# A nanobody against an archaeal MJ1316 domain protein

The target is an archaeal protein containing an MJ1316 RNA cyclic group end recognition domain. Its site combines strand edges and loops with a short helix, mixing basic side chains with hydrophobic ones.

Target sequence: MRPVQDVLNQIKWDKKIKPEEYTIEYRDFGKLTAIPYTAIKKIEGLFIIIEKNGEETNIPLHRIKIIKQKGEIIWQRSSAD

Starting nanobody: QVQLVETGGGLVQPGGSLKLSCAASGSTSGITEVGWYRQAPGKQRELVATMYYDGDIESEDSVKGRFTISRDNAKNTVYLQMNSLKPEDTAVYYCNAIDGRRGDYPYWGQGTQVTVSS

Numbering runs sequentially along each chain, not by an antibody scheme. All structures and binding changes here are computed, and none is measured in the lab. Each trial changes binder residues in the running best and is compared with it.

## CDR2 and CDR3 along the target's strands

Trial 1 makes D56G and D104Y. Asp56 forms a salt bridge with target Arg27, while Asp104 bridges to target Arg63 and lies against Asn58. Predicted affinity is lower, and the complex cannot be placed reliably. Removing two acids from a basic surface may be responsible.

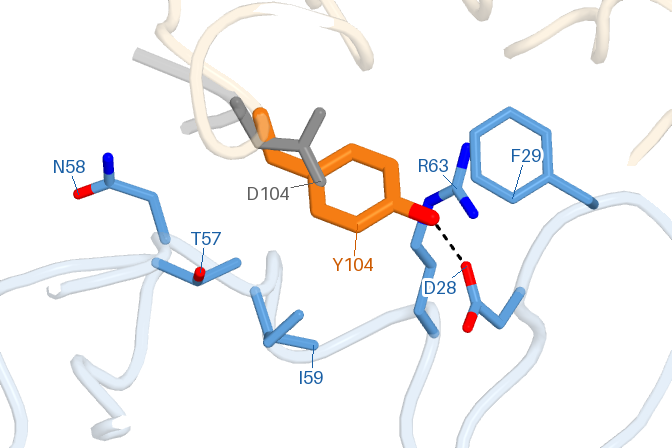
D104Y near target Asn58 and Arg63, with the old side chain gray, the new one orange and target residues blue. Throughout, dashed lines are the polar contacts of just the one model drawn; a bond that most other predictions lack is treated as absent in the text.

Trial 2 pairs D54W with I98D. Asp54 is another partner of target Arg27, and Ile98 rests on target Phe47 and Pro60. Predicted affinity drops sharply, with no dependable binding mode. A charge probably suits that hydrophobic patch poorly, though the tryptophan could contribute.

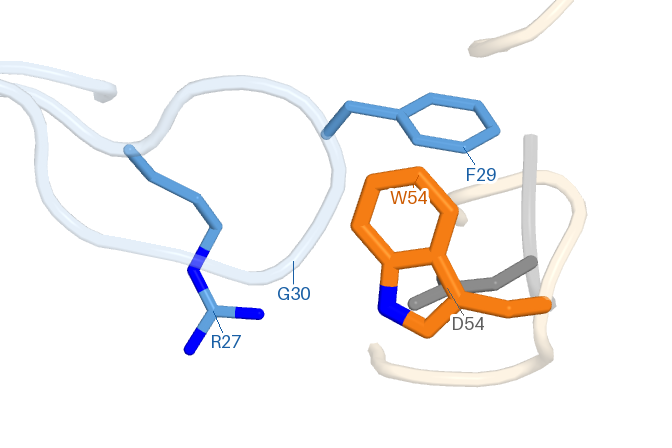
D54W beside target Arg27, Phe29 and Gly30.

Trial 3 introduces T32N and G103N. Thr32 has no stable contact, while Gly103 hydrogen-bonds through its backbone to target Asn58. Predicted affinity is higher, and both changes enter the running best. Asn103 keeps that pairing and adds a hydrogen bond to the target's Glu56 backbone, while Asn32 grazes target Arg63. Either amide could supply the gain.

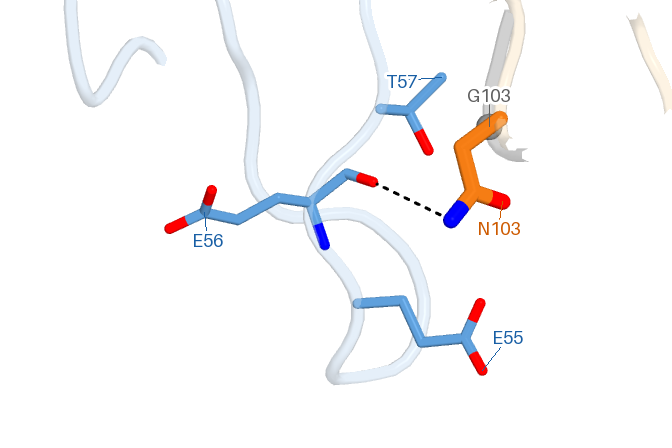
G103N beside target Glu55, Glu56 and Thr57.

Trial 4 combines Y53W and D104Y. Tyr53 lies against target Phe29 and hydrogen-bonds to its backbone; Asp104 still meets target Asn58 and Arg63. The pair lowers predicted affinity. Trp53 only brushes Phe29, and Tyr104 trades the salt bridge for packing and a hydrogen bond to target Asp28. Binder Ile98 loses target Pro60, suggesting that the added bulk shifts CDR3.

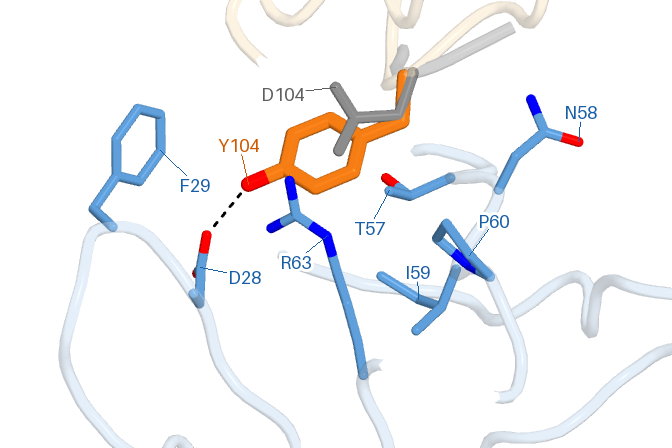
D104Y among target Asp28, Asn58, Pro60 and Arg63.

Trial 5 couples D104Y with N103G, replacing the acid at target Arg63 and the amide that reaches target Glu56. Again predicted affinity is lower. Gly103 keeps only the bonds to target Asn58. Although Tyr104 touches target Asp28, Thr57, Asn58 and Arg63, binder Ile98 once more leaves Pro60, consistent with an oversized ring.

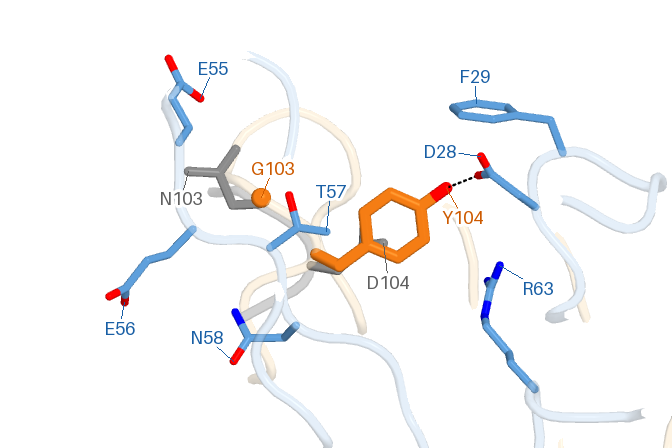
D104Y and N103G near target Glu56, Asn58 and Arg63.

## Around the target's Arg27, His62 and Arg63

Trial 6 makes Y52I and D56W. Both old residues lie against target Arg27, with Asp56 also pairing with its charge. Predicted affinity is far lower, and the docking becomes uncertain. Arginine favors aromatic faces and carboxylates, and it plausibly misses these two partners.

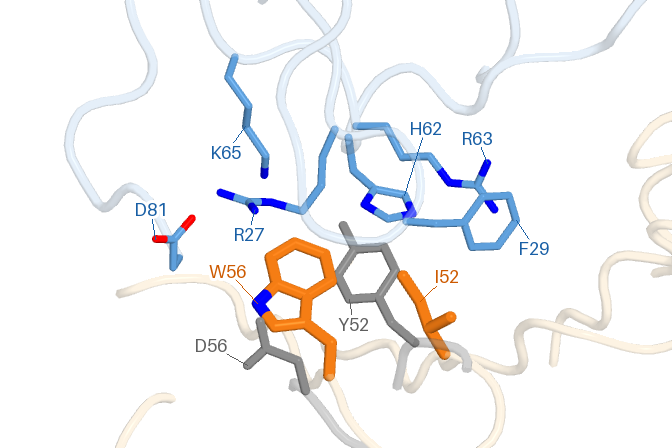
Y52I and D56W near target Arg27, His62 and Lys65.

Trial 7 tests T50H with I98D, where Thr50 touches target His62 and Ile98 touches target Pro60. A large fall in predicted affinity follows, without a trustworthy pose. Asp98 has now accompanied two large losses, pointing to a need for a nonpolar side chain, although histidine may also crowd position 50.

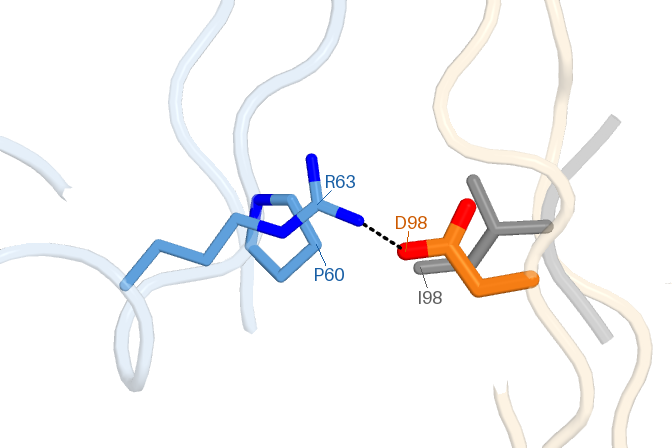
I98D near target Pro60 and Arg63.

Trial 8 brings E33L and T50E. Glu33 hydrogen-bonds to target His62 and forms a salt bridge with Arg63; Thr50 sits against that same histidine. Predicted affinity is much lower, and no arrangement is convincing. Leucine can make neither polar bond, and an acid at 50 apparently cannot stand in.

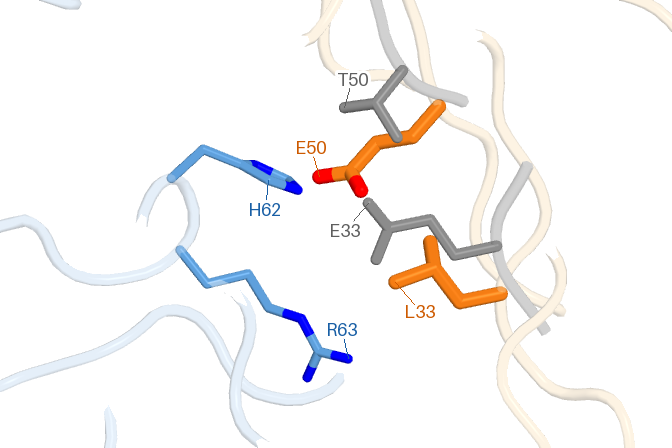
E33L and T50E beside target His62 and Arg63.

Trial 9 makes Y53H and R102L. Tyr53 engages target Phe29, whereas Arg102 has no regular partner. Predicted affinity is essentially unchanged, so the running best stays. Neither new residue holds a contact, which suggests that the Phe29 interaction is dispensable.

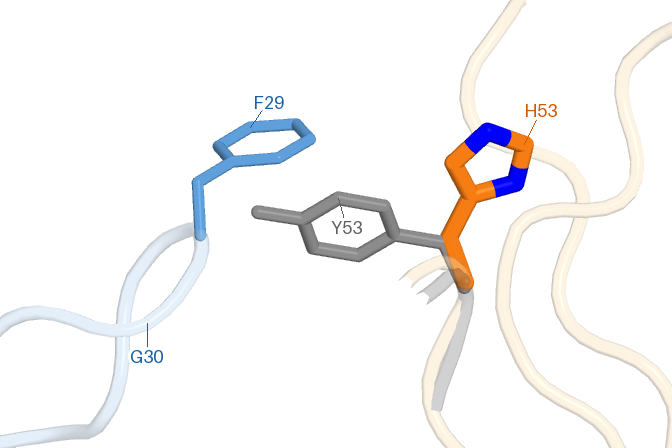
Y53H near target Phe29 and Gly30.

Trial 10 joins E33Q to T50H, altering the glutamate that holds target His62 and Arg63 and the threonine against His62. Predicted affinity falls steeply, leaving the pose unresolved. Glutamine keeps the shape but lacks the charge, so the salt bridge may matter; crowding by His50 would explain the result equally well.

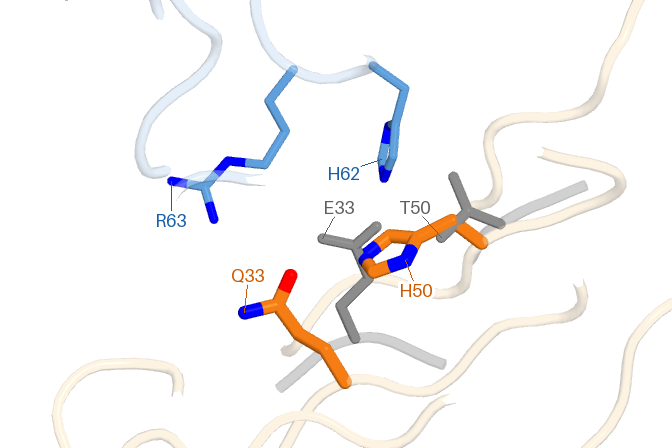
E33Q and T50H beside target His62 and Arg63.

Trial 11 makes Y52F and Y53W in the tyrosines touching target Arg27 and Phe29, respectively. The result is lower predicted affinity. Phe52 retains Arg27 and adds target His62, while Trp53 loses Phe29. Since His53 lost that contact without evident cost, tryptophan's bulk or the missing hydroxyl at 52 seems a likelier cause.

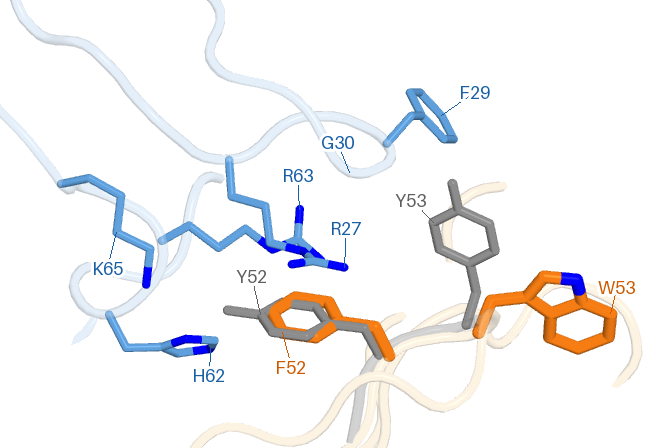
Y52F and Y53W near target Arg27, Phe29 and His62.

## The flanks of the site, from target Lys65 to Glu55

Trial 12 tries E58R and N103K. Binder Glu58 pairs with target Lys65, and Asn103 bonds to target Glu56 and Asn58. Predicted affinity is far lower. Lys103 gains a salt bridge to target Glu55, but Arg58 sits close to target Lys65 and Arg77, and binder Tyr37 loses its bond to His62. Repulsion between like charges probably dominates.

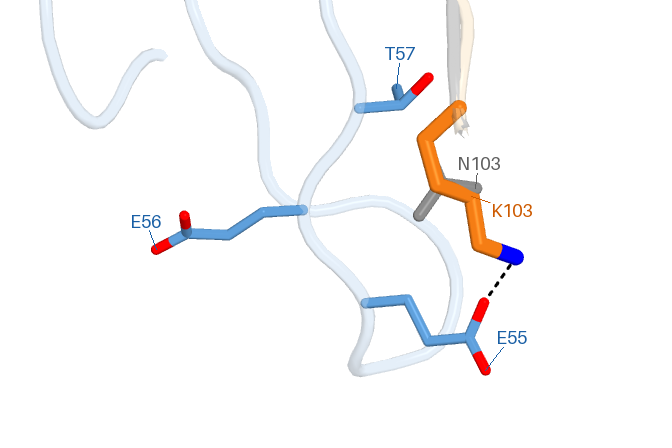
N103K beside target Glu55, Glu56 and Thr57.

Trial 13 makes D56G and N103G, removing side chains that reach target Arg27 and the target's Glu56 backbone. Predicted affinity goes down. Gly56 scarcely meets Arg27, and Gly103 keeps only its bonds to target Asn58. A new salt bridge from binder Lys64 to target Asp81 apparently cannot make up the difference.

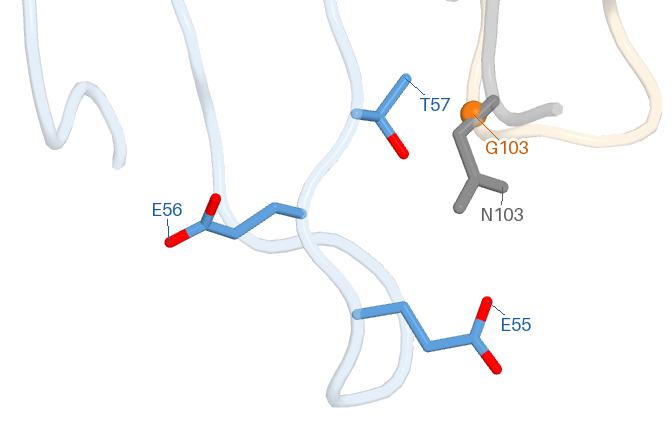
N103G beside target Glu55, Glu56 and Thr57.

Trial 14 combines D54G and P106I. Asp54 bridges to target Arg27, and Pro106 rests on target Phe47. Predicted affinity holds about level, and neither change is kept. Gly54 loses its contact, while Ile106 covers both Phe47 and target Pro60. The extra packing may offset the lost bridge, or both may matter little.

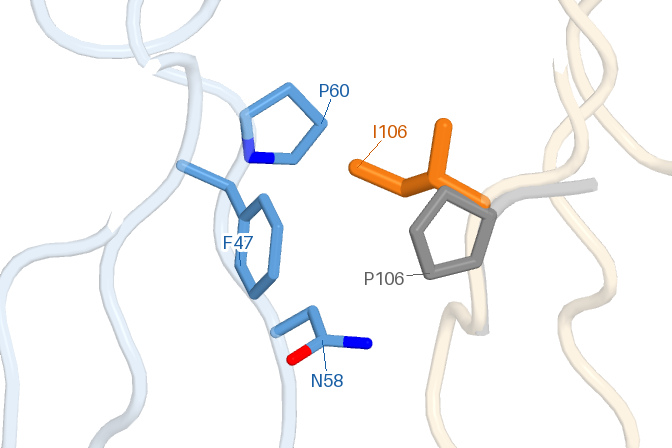
P106I near target Phe47, Asn58 and Pro60.

Trial 15 introduces D54E and I57T. Asp54 pairs with target Arg27, and Ile57 has no lasting contact. Predicted affinity rises, and both changes are carried forward. Glu54 keeps the salt bridge, meets target Phe29 and hydrogen-bonds to the Gly30 backbone, while binder Thr57 just reaches target Asp81. The longer acid is a plausible source of the gain, though it is not tested alone.

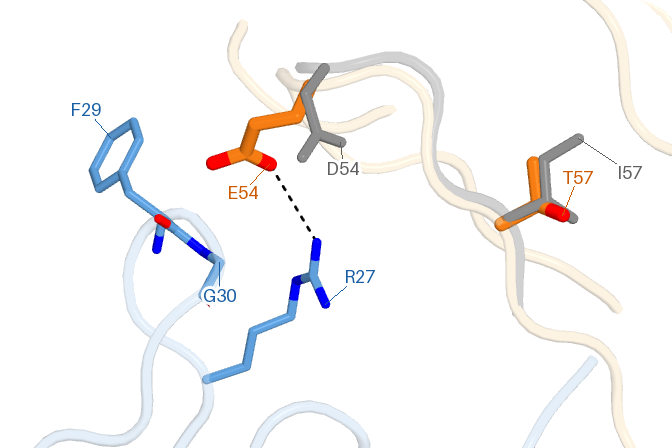
D54E and I57T, with target Arg27, Phe29 and Gly30.

Trial 16 makes E54A and E58Q. Glu54 touches target Arg27, Phe29 and Gly30, and Glu58 pairs with target Lys65. The loss in predicted affinity is large. Ala54 falls out of contact, while Gln58 hydrogen-bonds to Lys65 and the target's His62 backbone. Neutral hydrogen bonds seem a poor exchange for two salt bridges.

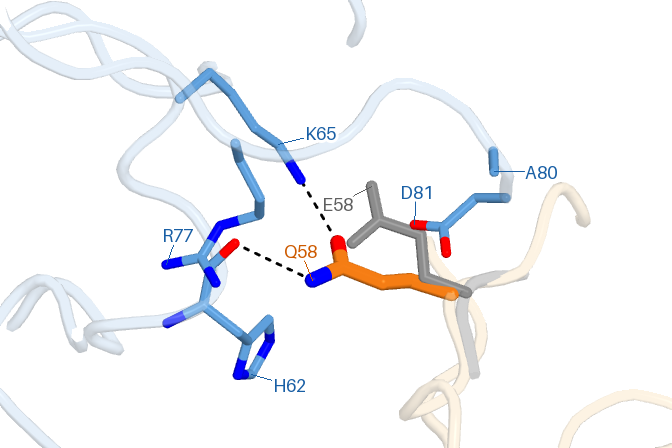
E58Q near target His62, Lys65 and Arg77.

## Between the target's helix and its Asn58 strand

Trial 17 pairs Y52W with Y105S. Tyr52 lies against target Arg27 and His62, and Tyr105 skims target Asn58. Predicted affinity comes out lower. Trp52 adds target Arg63 and Ser105 remains marginal, while binder Asn103 loses its bond to target Glu56. The contacts give no clear explanation, though CDR3 may have loosened.

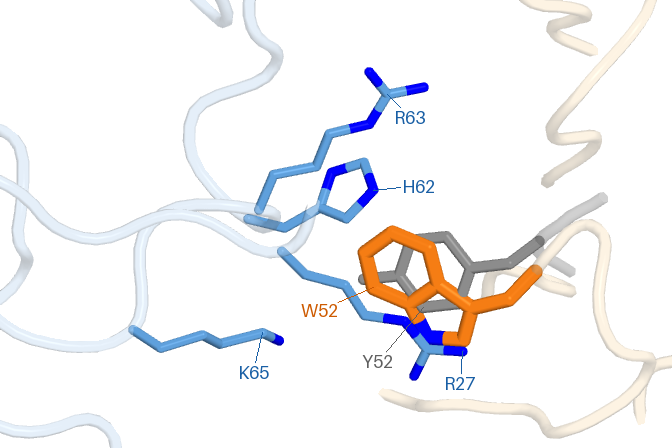
Y52W among target Arg27, His62, Arg63 and Lys65.

Trial 18 makes V34T and D104N. Val34 has no consistent contact, while Asp104 touches target Asn58 and bridges to Arg63. Predicted affinity is higher, giving a new running best. Thr34 stays out of contact. Asn104 gives up the bridge but lies along target Thr57 and Asn58, bonding to the latter's backbone, and binder Asn32 and Tyr52 now engage Arg63. A compact amide may suit this strand better than a charge, although Thr34 could help indirectly.

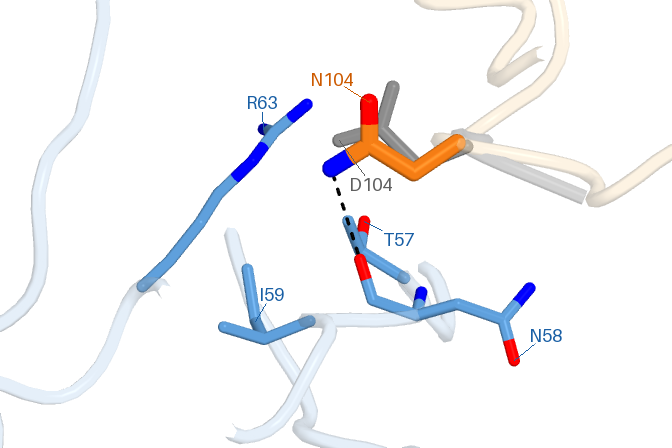
D104N beside target Thr57, Asn58 and Arg63.

Trial 19 tests Y52G and Y105F. Tyr52 contacts target Arg27 and Arg63, and Tyr105 lightly touches target Asn58. Predicted affinity is much lower. Phe105 remains peripheral, but Gly52 contacts nothing, and binder Glu54 and Tyr37 lose their bonds to target Arg27 and His62. The ring at 52 probably helps organize this whole region.

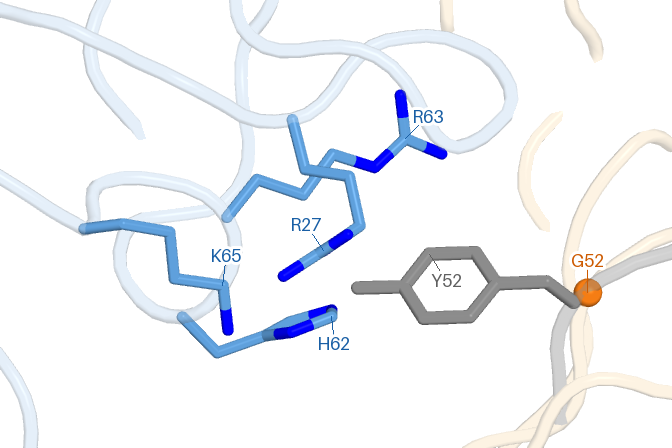
Y52G near target Arg27, His62 and Arg63.

## The whole interface

The best design comes from trial 18 and carries T32N, V34T, D54E, I57T, G103N and D104N. Its predicted affinity is far higher than that of the start, and its modelled interface is moderately confident.

Final nanobody: QVQLVETGGGLVQPGGSLKLSCAASGSTSGINETGWYRQAPGKQRELVATMYYEGDTESEDSVKGRFTISRDNAKNTVYLQMNSLKPEDTAVYYCNAIDGRRNNYPYWGQGTQVTVSS

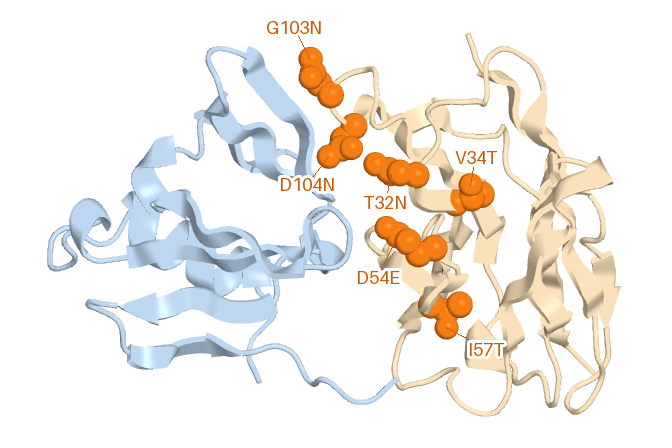
The final complex, with the target pale blue, the binder pale orange and side chains that differ from the start as orange spheres.

The predictions favor acids facing the target's basic residues: binder Glu33 at His62 and Arg63, Glu54 and Asp56 at Arg27, and Glu58 at Lys65. They also favor tyrosine at binder position 52, against the two arginines, and small amides at 32, 103 and 104, the last two following the target's Thr57–Asn58 strand.

Nonpolar binder residues at 98 and 106 cover target Phe47 and Pro60. Framework Tyr37, Arg45 and Trp108 meet target Leu46, and binder Leu47 meets His62, but these positions are never varied.

Because changes come in pairs, individual preferences remain inferences. The predictions argue against a charge at binder position 98, a positive or neutral residue at 58, loss of the acid at 33 or 56, and loss of the ring at 52. They also discourage histidine or glutamate at 50, tryptophan at 52 or 53, and tyrosine at 104.